An exposed arginine on a helix gives this site its character: it carries a positive charge beside a greasy patch, so a binder has to satisfy both. The target is the TonB C-terminal domain-containing protein from Rhizobium, and the binder is a nanobody of 120 residues. Every structure and every verdict on binding here is computed, and nothing has been measured.

Target sequence: MIENIRKSVTANWPPPTNLSGIKNVRVQIRFELDRAGQIVGKPNVVMTGGPEKTQQAVAASALRAVFRSAPFKNLPIDQYDVWKEVTVNFDASDPAN

Starting nanobody sequence: QVQLQESGGGLVQAGGSLRLSCAASGSISSIFAMGWYRQAPGKQRELLASIFSNGFTEYADSVKDRFTISRDNAKNTVYLQINSLKPEDTAVYYCNSESLLSSGRTKEYWGQGTQVTVSS

The predicted pose of the binder on its target:
Amino acid sequence: MIENIRKSVTANWPPPTNLSGIKNVRVQIRFELDRAGQIVGKPNVVMTGGPEKTQQAVAASALRAVFRSAPFKNLPIDQYDVWKEVTVNFDASDPAN
Amino acid sequence: QVQLQESGGGLVQAGGSLRLSCAASGSISSIFAMGWYRQAPGKQRELLASIFSNGFTEYADSVKDRFTISRDNAKNTVYLQINSLKPEDTAVYYCNSESLLSSGRTKEYWGQGTQVTVSS
Repeated sequence: MIENIRKSVTANWPPPTNLSGIKNVRVQIRFELDRAGQIVGKPNVVMTGGPEKTQQAVAASALRAVFRSAPFKNLPIDQYDVWKEVTVNFDASDPAN
Repeated sequence: QVQLQESGGGLVQAGGSLRLSCAASGSISSIFAMGWYRQAPGKQRELLASIFSNGFTEYADSVKDRFTISRDNAKNTVYLQINSLKPEDTAVYYCNSESLLSSGRTKEYWGQGTQVTVSS
């Protein structure tokens, strides 16, 4: 179920191209979901590695992917405490997986 | 439905500055990002800057050192400060917003645009 959330987000994520140092960039986005699978509150973004310009481009594209994937479907309601907070790691060197 | 109203454009001499404003109204609670684009005659519309609902901002390389996007949540208004203007910045500037629909799709809304003309 957490894996389905991560798969949905990465499927909607077109990583930027032609950016210096992109293979070293990692972006982590943490967000909360309500019981309908909609994003609530403000996502948290952490960027590491690579040049700052490249970090910002990856983070912006990743944020759009997270928002475009909501609402997340097929989530077991009886396990809401497990999936109410989600962390997705974006690795620009391996966008397909 | 979201409605966007731009203002602040006009004629300015090279080296000058303008502040563009975009006021959003309507179903604004669904908006997750707002941004500024421009389109010069014969060119493709290009993204200049975005601001997300969590406050994160992004800039195109061509403008990152001269343009600043900001937001006033109380007025549901985003601003684009455009400094050190050059004749090549002459274009129609558009405000854009992106909303998340309950279907899981996003919807874009566009303002009517505001002309910025930079004279040499």

Binder residues are counted straight along the chain, not by an antibody numbering scheme. The arginine is the target's Arg64. Around it lie the target's Ala60, Leu63 and Phe67, with Arg68 further along and Lys42, Pro43 and Lys53 toward the edges. In the starting pose the binder's CDR2 does much of the work. Its Phe52 and Phe56 cover the greasy helix surface, Ser50 hydrogen-bonds to Arg64, Glu58 forms a salt bridge with Arg64, and Asn54 reaches the Lys42-Pro43 loop. Phe32 in CDR1 rests on Phe67. In CDR3, Glu98 pairs with Arg64 and Arg68, Leu100 touches Ala70, and Thr106 lies against Arg68. Asp61, a framework residue, pairs with Lys53. This is the first template.

One design combines three swaps: serine 53 to glutamate, phenylalanine 56 to lysine and threonine 106 to glycine. Binding by this triple variant is predicted to trail the template's by a wide margin. Phe56 had been packed among the target's Met47, Gln56, Ala59, Ala60 and Leu63, and the variant has no dependable pose to replace that. A charged lysine probably suits such a greasy pocket poorly, though the three swaps can't be separated. The template is unchanged.

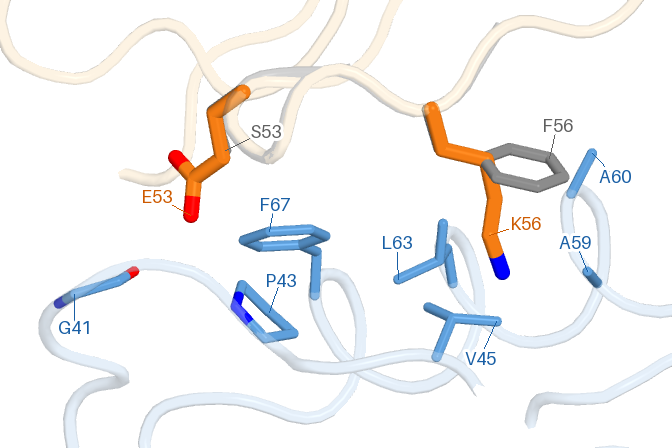
Close-up of phenylalanine 56 to lysine and serine 53 to glutamate, old side chains gray and new ones orange, with target residues including Val45, Ala59, Leu63 and Phe67 in blue. Each close-up shows one of several predicted models, with close polar atoms joined by dashes; only those that persist from model to model count as bonds in the text.

The next design makes a single swap in CDR1, alanine 33 to glutamate. Against the template, it likely wins on predicted binding. Ala33 made no lasting contact with the target, whereas Glu33 packs against Arg64 and forms a salt bridge with it. Glu98 gives up its own bridge to Arg64 but keeps the one to Arg68. The gain plausibly comes from placing a negative charge beside the target's arginine. Glu33 is carried forward, and Leu100 now rests on Phe67 in the new template.

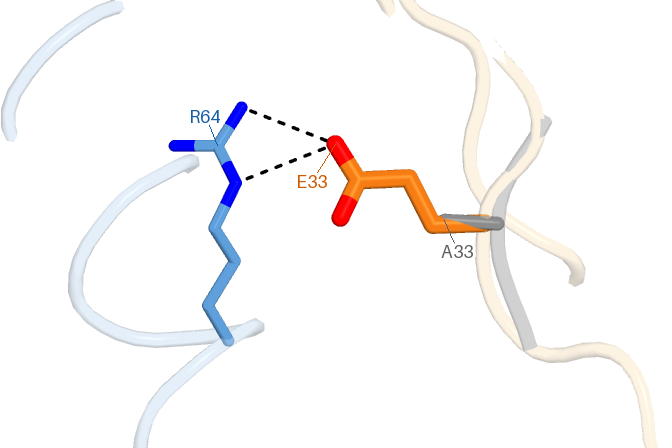
Close-up of alanine 33 to glutamate, with the target's Arg64 drawn.

Three swaps come together in this design: phenylalanine 32 to leucine, glutamate 33 to threonine and phenylalanine 52 to valine. Against the template, the variant loses heavily on predicted affinity. In the template, Phe32 covers Phe67, Glu33 holds Arg64, and Phe52 spans Ala60, Leu63 and Arg64; the model offers no trustworthy placement for their replacements. Two aromatic rings and one negative charge disappear together, which may explain the fall without saying which matters most. The template stays.

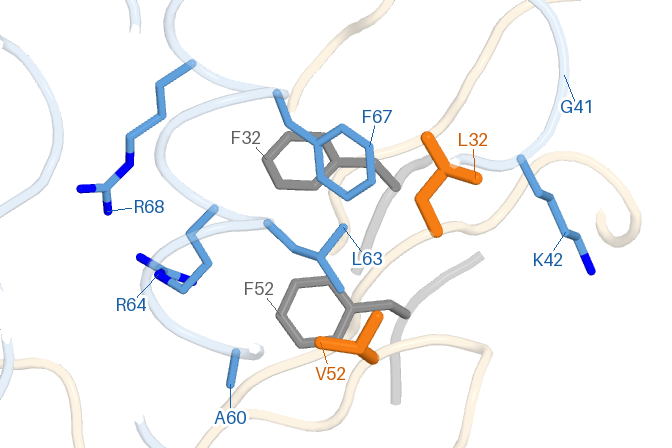
Close-up of phenylalanine 52 to valine and phenylalanine 32 to leucine, with target residues including Ala60, Leu63, Arg64 and Phe67 drawn.

Here phenylalanine 32 to leucine is joined by glutamate 58 to aspartate and glutamate 98 to tyrosine. Predicted affinity for the variant goes down sharply. Glu58 had packed on Ala60 and bridged to Arg64, while Glu98 had bridged to Arg68. Aspartate keeps the charge on a shorter side chain, and tyrosine has no charge to offer Arg68, so weaker pairing with the arginines is a reasonable suspicion. The group can't be untangled, and the template stands.

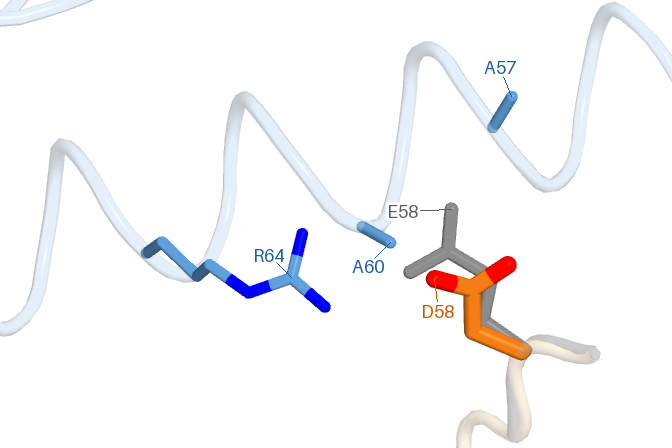
Close-up of glutamate 58 to aspartate, with the target's Ala57, Ala60 and Arg64 drawn.

The following design swaps phenylalanine 52 to tyrosine, phenylalanine 56 to isoleucine and glycine 104 to aspartate. Binding by this variant is predicted to fall far behind the template's. Both phenylalanines had broad contact with the helix, and Gly104 only grazed Ala70 and Pro71. Tyrosine adds a polar group and isoleucine loses the ring, so both may fill the greasy surface less well. No single swap can be blamed, and none is kept.

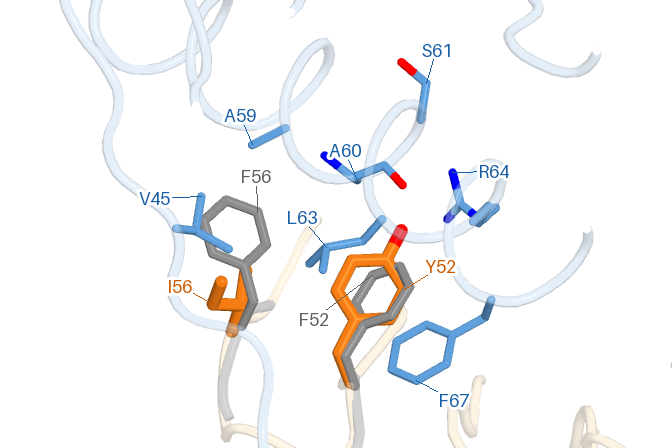
Close-up of phenylalanine 56 to isoleucine and phenylalanine 52 to tyrosine, with target residues including Ala59, Ala60, Leu63 and Phe67 drawn.

This time phenylalanine 32 becomes tryptophan, phenylalanine 52 becomes leucine and leucine 100 becomes aspartate. Against the template, the trio likely loses on predicted binding, and by a lot. All three original side chains lay on greasy parts of the target, with Phe32 and Leu100 both on Phe67. A charged aspartate beside that ring is an unpromising exchange, but the larger tryptophan or the smaller leucine could be equally at fault. The template is untouched.

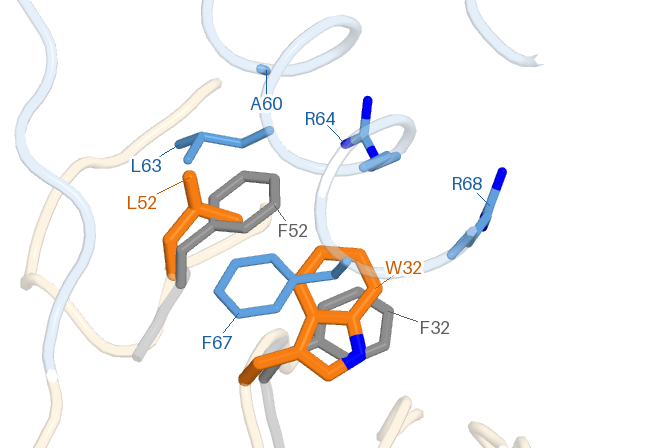
Close-up of phenylalanine 52 to leucine and phenylalanine 32 to tryptophan, with target residues including Ala60, Leu63, Arg64 and Phe67 drawn.

Another trio pairs phenylalanine 56 to histidine with leucine 100 to methionine and glycine 104 to alanine. Against the template, the variant loses on predicted affinity by a large margin. Phe56 had filled the pocket around Met47, Ala59 and Leu63, and its successor has no settled position. Histidine is more polar than phenylalanine, a likely handicap there. The other two swaps are milder, yet neither can be cleared, and the template holds.

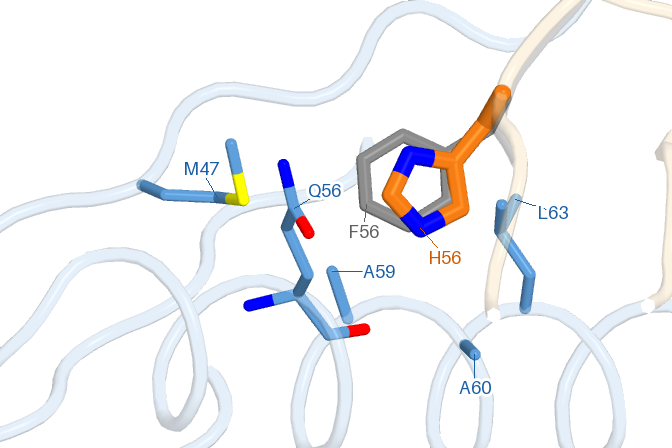
Close-up of phenylalanine 56 to histidine, with the target's Met47, Gln56, Ala59, Ala60 and Leu63 drawn.

Now phenylalanine 32 goes to valine, glutamate 98 to aspartate and threonine 106 to leucine. Predicted affinity for this variant goes down, again by a large amount. Phe32 had covered Phe67, while Glu98 and Thr106 had both met Arg68, one through a salt bridge and the other by packing. Valine is smaller and has no ring, so the cover over Phe67 may thin out, but the losses near Arg68 could count as well. The template remains.

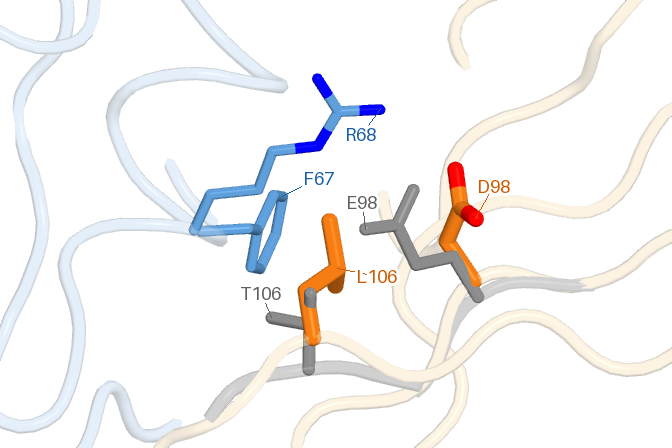
Close-up of threonine 106 to leucine and glutamate 98 to aspartate, with the target's Phe67 and Arg68 drawn.

Phenylalanine 32 to leucine now stands alone. Binding by this variant is predicted to trail the template's badly. With nothing else altered, the fall belongs to this position: the ring on Phe67 is gone, and no reliable pose takes its place. Leucine is still greasy, so the aromatic ring itself probably matters. Phe32 stays.

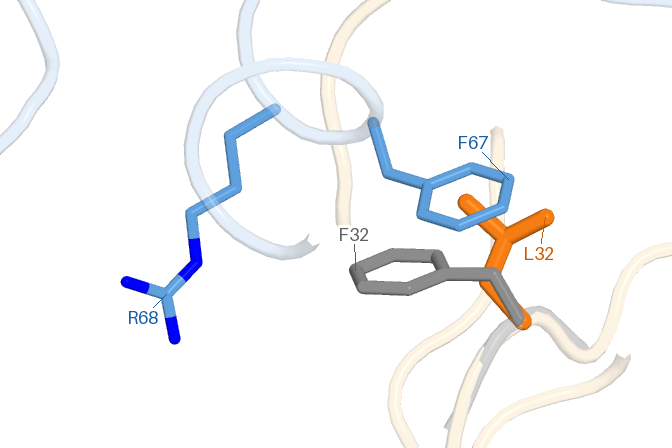
Close-up of phenylalanine 32 to leucine, with the target's Phe67 and Arg68 drawn.

Three CDR2 swaps follow: phenylalanine 52 to leucine, asparagine 54 to glutamine and phenylalanine 56 to tyrosine. Against the template, the combination likely loses on predicted binding, and heavily. Asn54 had packed on Lys42 and used its side chain to hydrogen-bond to the backbone of Pro43, while the phenylalanines covered the helix. Glutamine keeps the same polar group on a longer chain, so it may not fit the same place, but the fault could lie with any of the three. The template is kept.

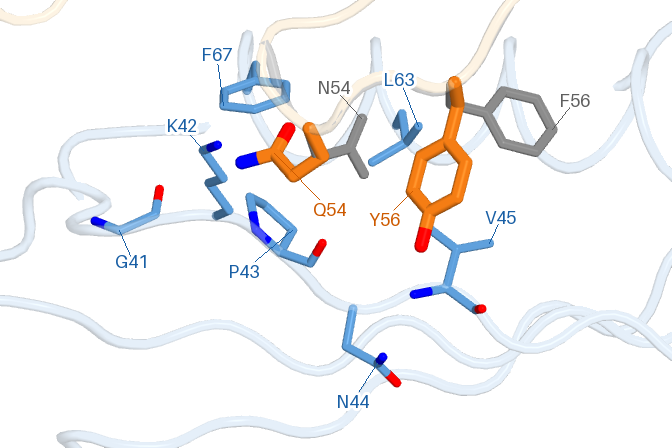
Close-up of phenylalanine 56 to tyrosine and asparagine 54 to glutamine, with target residues including Lys42, Pro43, Val45 and Leu63 drawn.

One small swap in CDR3 comes next, serine 103 to glycine. Against the template, the variant loses on predicted affinity by a wide margin. Ser103 had no steady contact with the target, so the contacts don't explain so large a drop. The serine stays in the template.

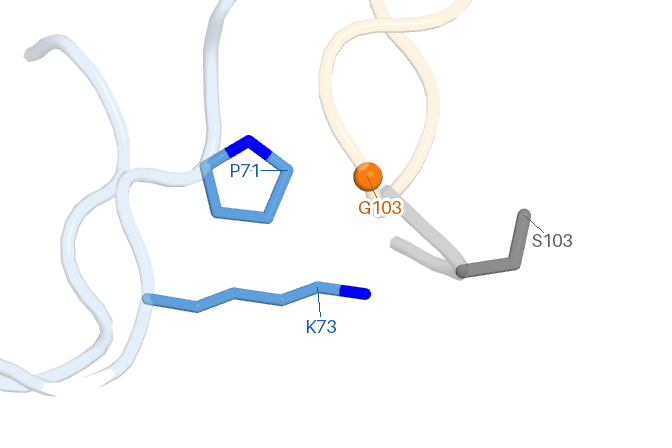
Close-up of serine 103 to glycine, with the target's Pro71 and Lys73 drawn.

Also in CDR3, lysine 107 is swapped to arginine. Predicted affinity for this variant stays about the same. Neither side chain holds a steady contact with the target, and both are positively charged, which fits the lack of change. Asn54 does regain packing on Pro43, with no clear benefit. The swap is not carried forward.

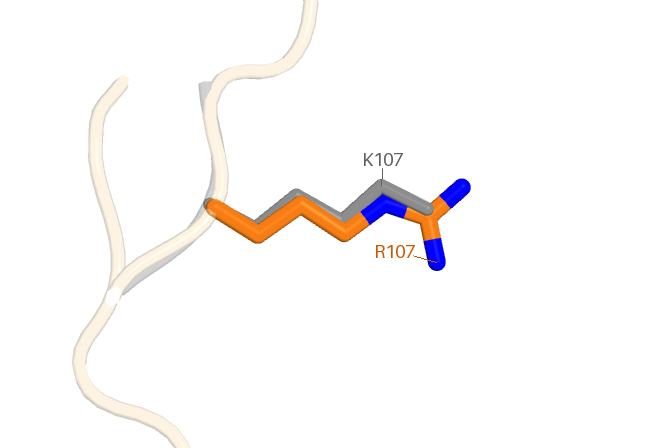
Close-up of lysine 107 to arginine, with no target residue close enough to be drawn.

Glutamate 33 to threonine is now made by itself. Binding by this variant is predicted to fall far short of the template's. Glu33 had packed on Arg64 and bridged to it, and threonine has no charge with which to do the same. Losing that pairing is the likely cause. Glu33 stays.

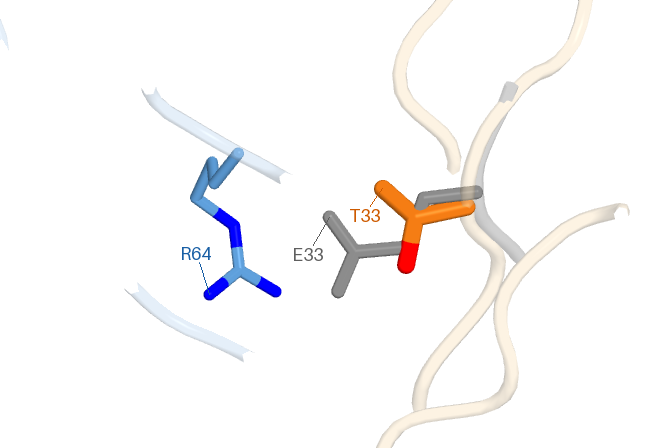
Close-up of glutamate 33 to threonine, with the target's Arg64 drawn.

Phenylalanine 52 to serine is likewise a lone swap. Against the template, it likely loses on predicted binding, by a large margin. Phe52 had spread over Ala60, Leu63 and Arg64. Serine is small and polar, so it probably leaves that greasy surface uncovered. Phe52 stays.

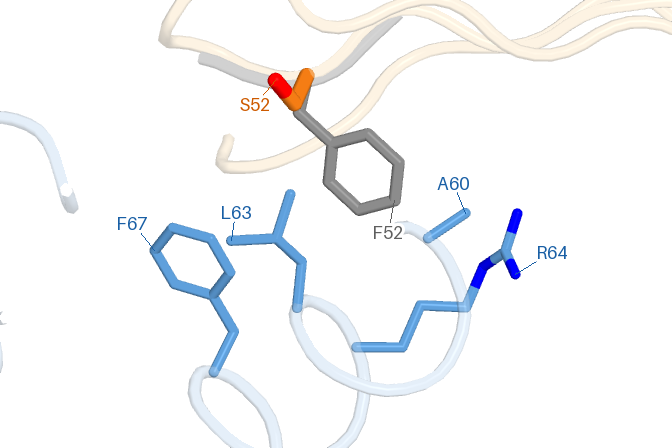
Close-up of phenylalanine 52 to serine, with the target's Ala60, Leu63, Arg64 and Phe67 drawn.

In CDR3, serine 102 is swapped to arginine. Against the template, the variant plainly loses on predicted affinity. Ser102 had only brushed the target's Gln38, so little contact was at stake. An added positive charge near a surface rich in lysine and arginine may be unwelcome, though the pose is too uncertain to show it. The template stands.

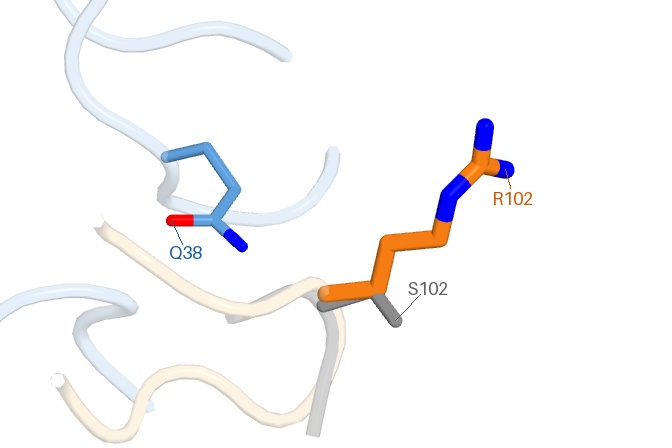
Close-up of serine 102 to arginine, with the target's Gln38 drawn.

This CDR3 design joins leucine 100 to asparagine with serine 103 to glycine and lysine 107 to arginine. Predicted affinity for the variant goes up by a large margin. Leu100 had packed on Phe67; the side chain of Asn100 instead hydrogen-bonds to the backbone of Phe67 and Ala70. Gly103 comes just within reach of Lys73, and Arg107 still has no steady contact. The new hydrogen bonds are the likeliest source of the gain, but asparagine was never tried alone, so the credit stays with the set. All three swaps enter the template.

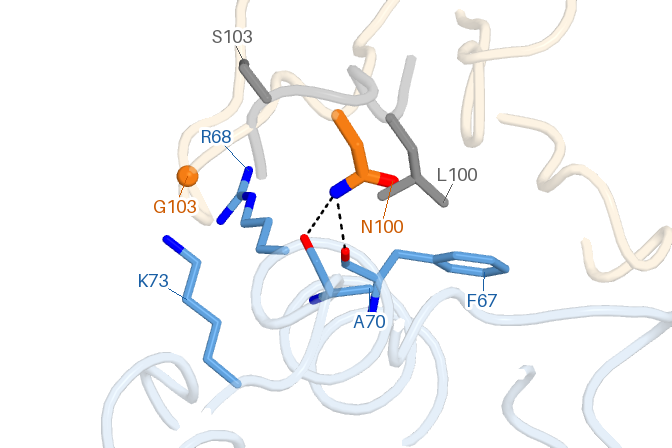
Close-up of leucine 100 to asparagine and serine 103 to glycine, with the target's Phe67, Arg68, Ala70 and Lys73 drawn.

That last template is the overall best, predicted to bind far better than the starting nanobody, with moderate confidence in its interface. It differs from the start by Glu33, Asn100, Gly103 and Arg107.

Final nanobody sequence: QVQLQESGGGLVQAGGSLRLSCAASGSISSIFEMGWYRQAPGKQRELLASIFSNGFTEYADSVKDRFTISRDNAKNTVYLQINSLKPEDTAVYYCNSESNLSGGRTREYWGQGTQVTVSS

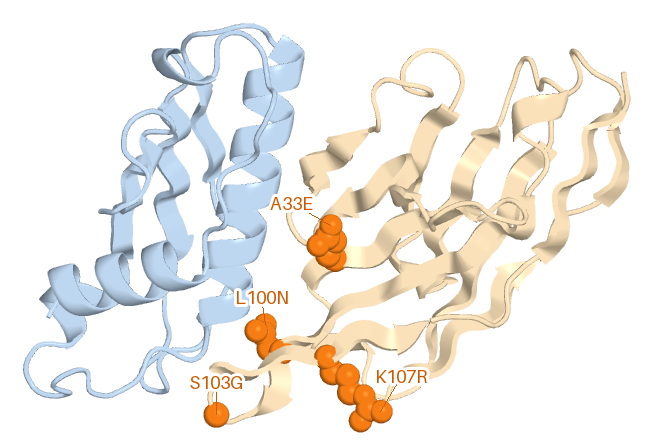
The whole final complex, target pale blue and binder pale orange, with the side chains that differ from the start shown as orange spheres.

The predictions favor a binder that meets this target with aromatic rings over the helix and negative charges at its arginines. Phenylalanine is the safest choice at 32 and 52, since leucine at 32 and serine at 52 each fail alone. At 56 every replacement tried does badly, but always in company, so keeping phenylalanine is prudent rather than proven. Glutamate at 33 is the best-supported charge, helping when added and hurting when removed; glutamates at 58 and 98 also pair with arginines, though their swaps were never isolated. Asp61, which pairs with Lys53, was never varied. Asn54 and Asn100 suggest that polar side chains pay off where they can reach the target's backbone. It seems wise to avoid arginine at 102 and to treat 103 with care: glycine there is predicted to hurt alone, yet it belongs to the best combination, and the contacts don't say why.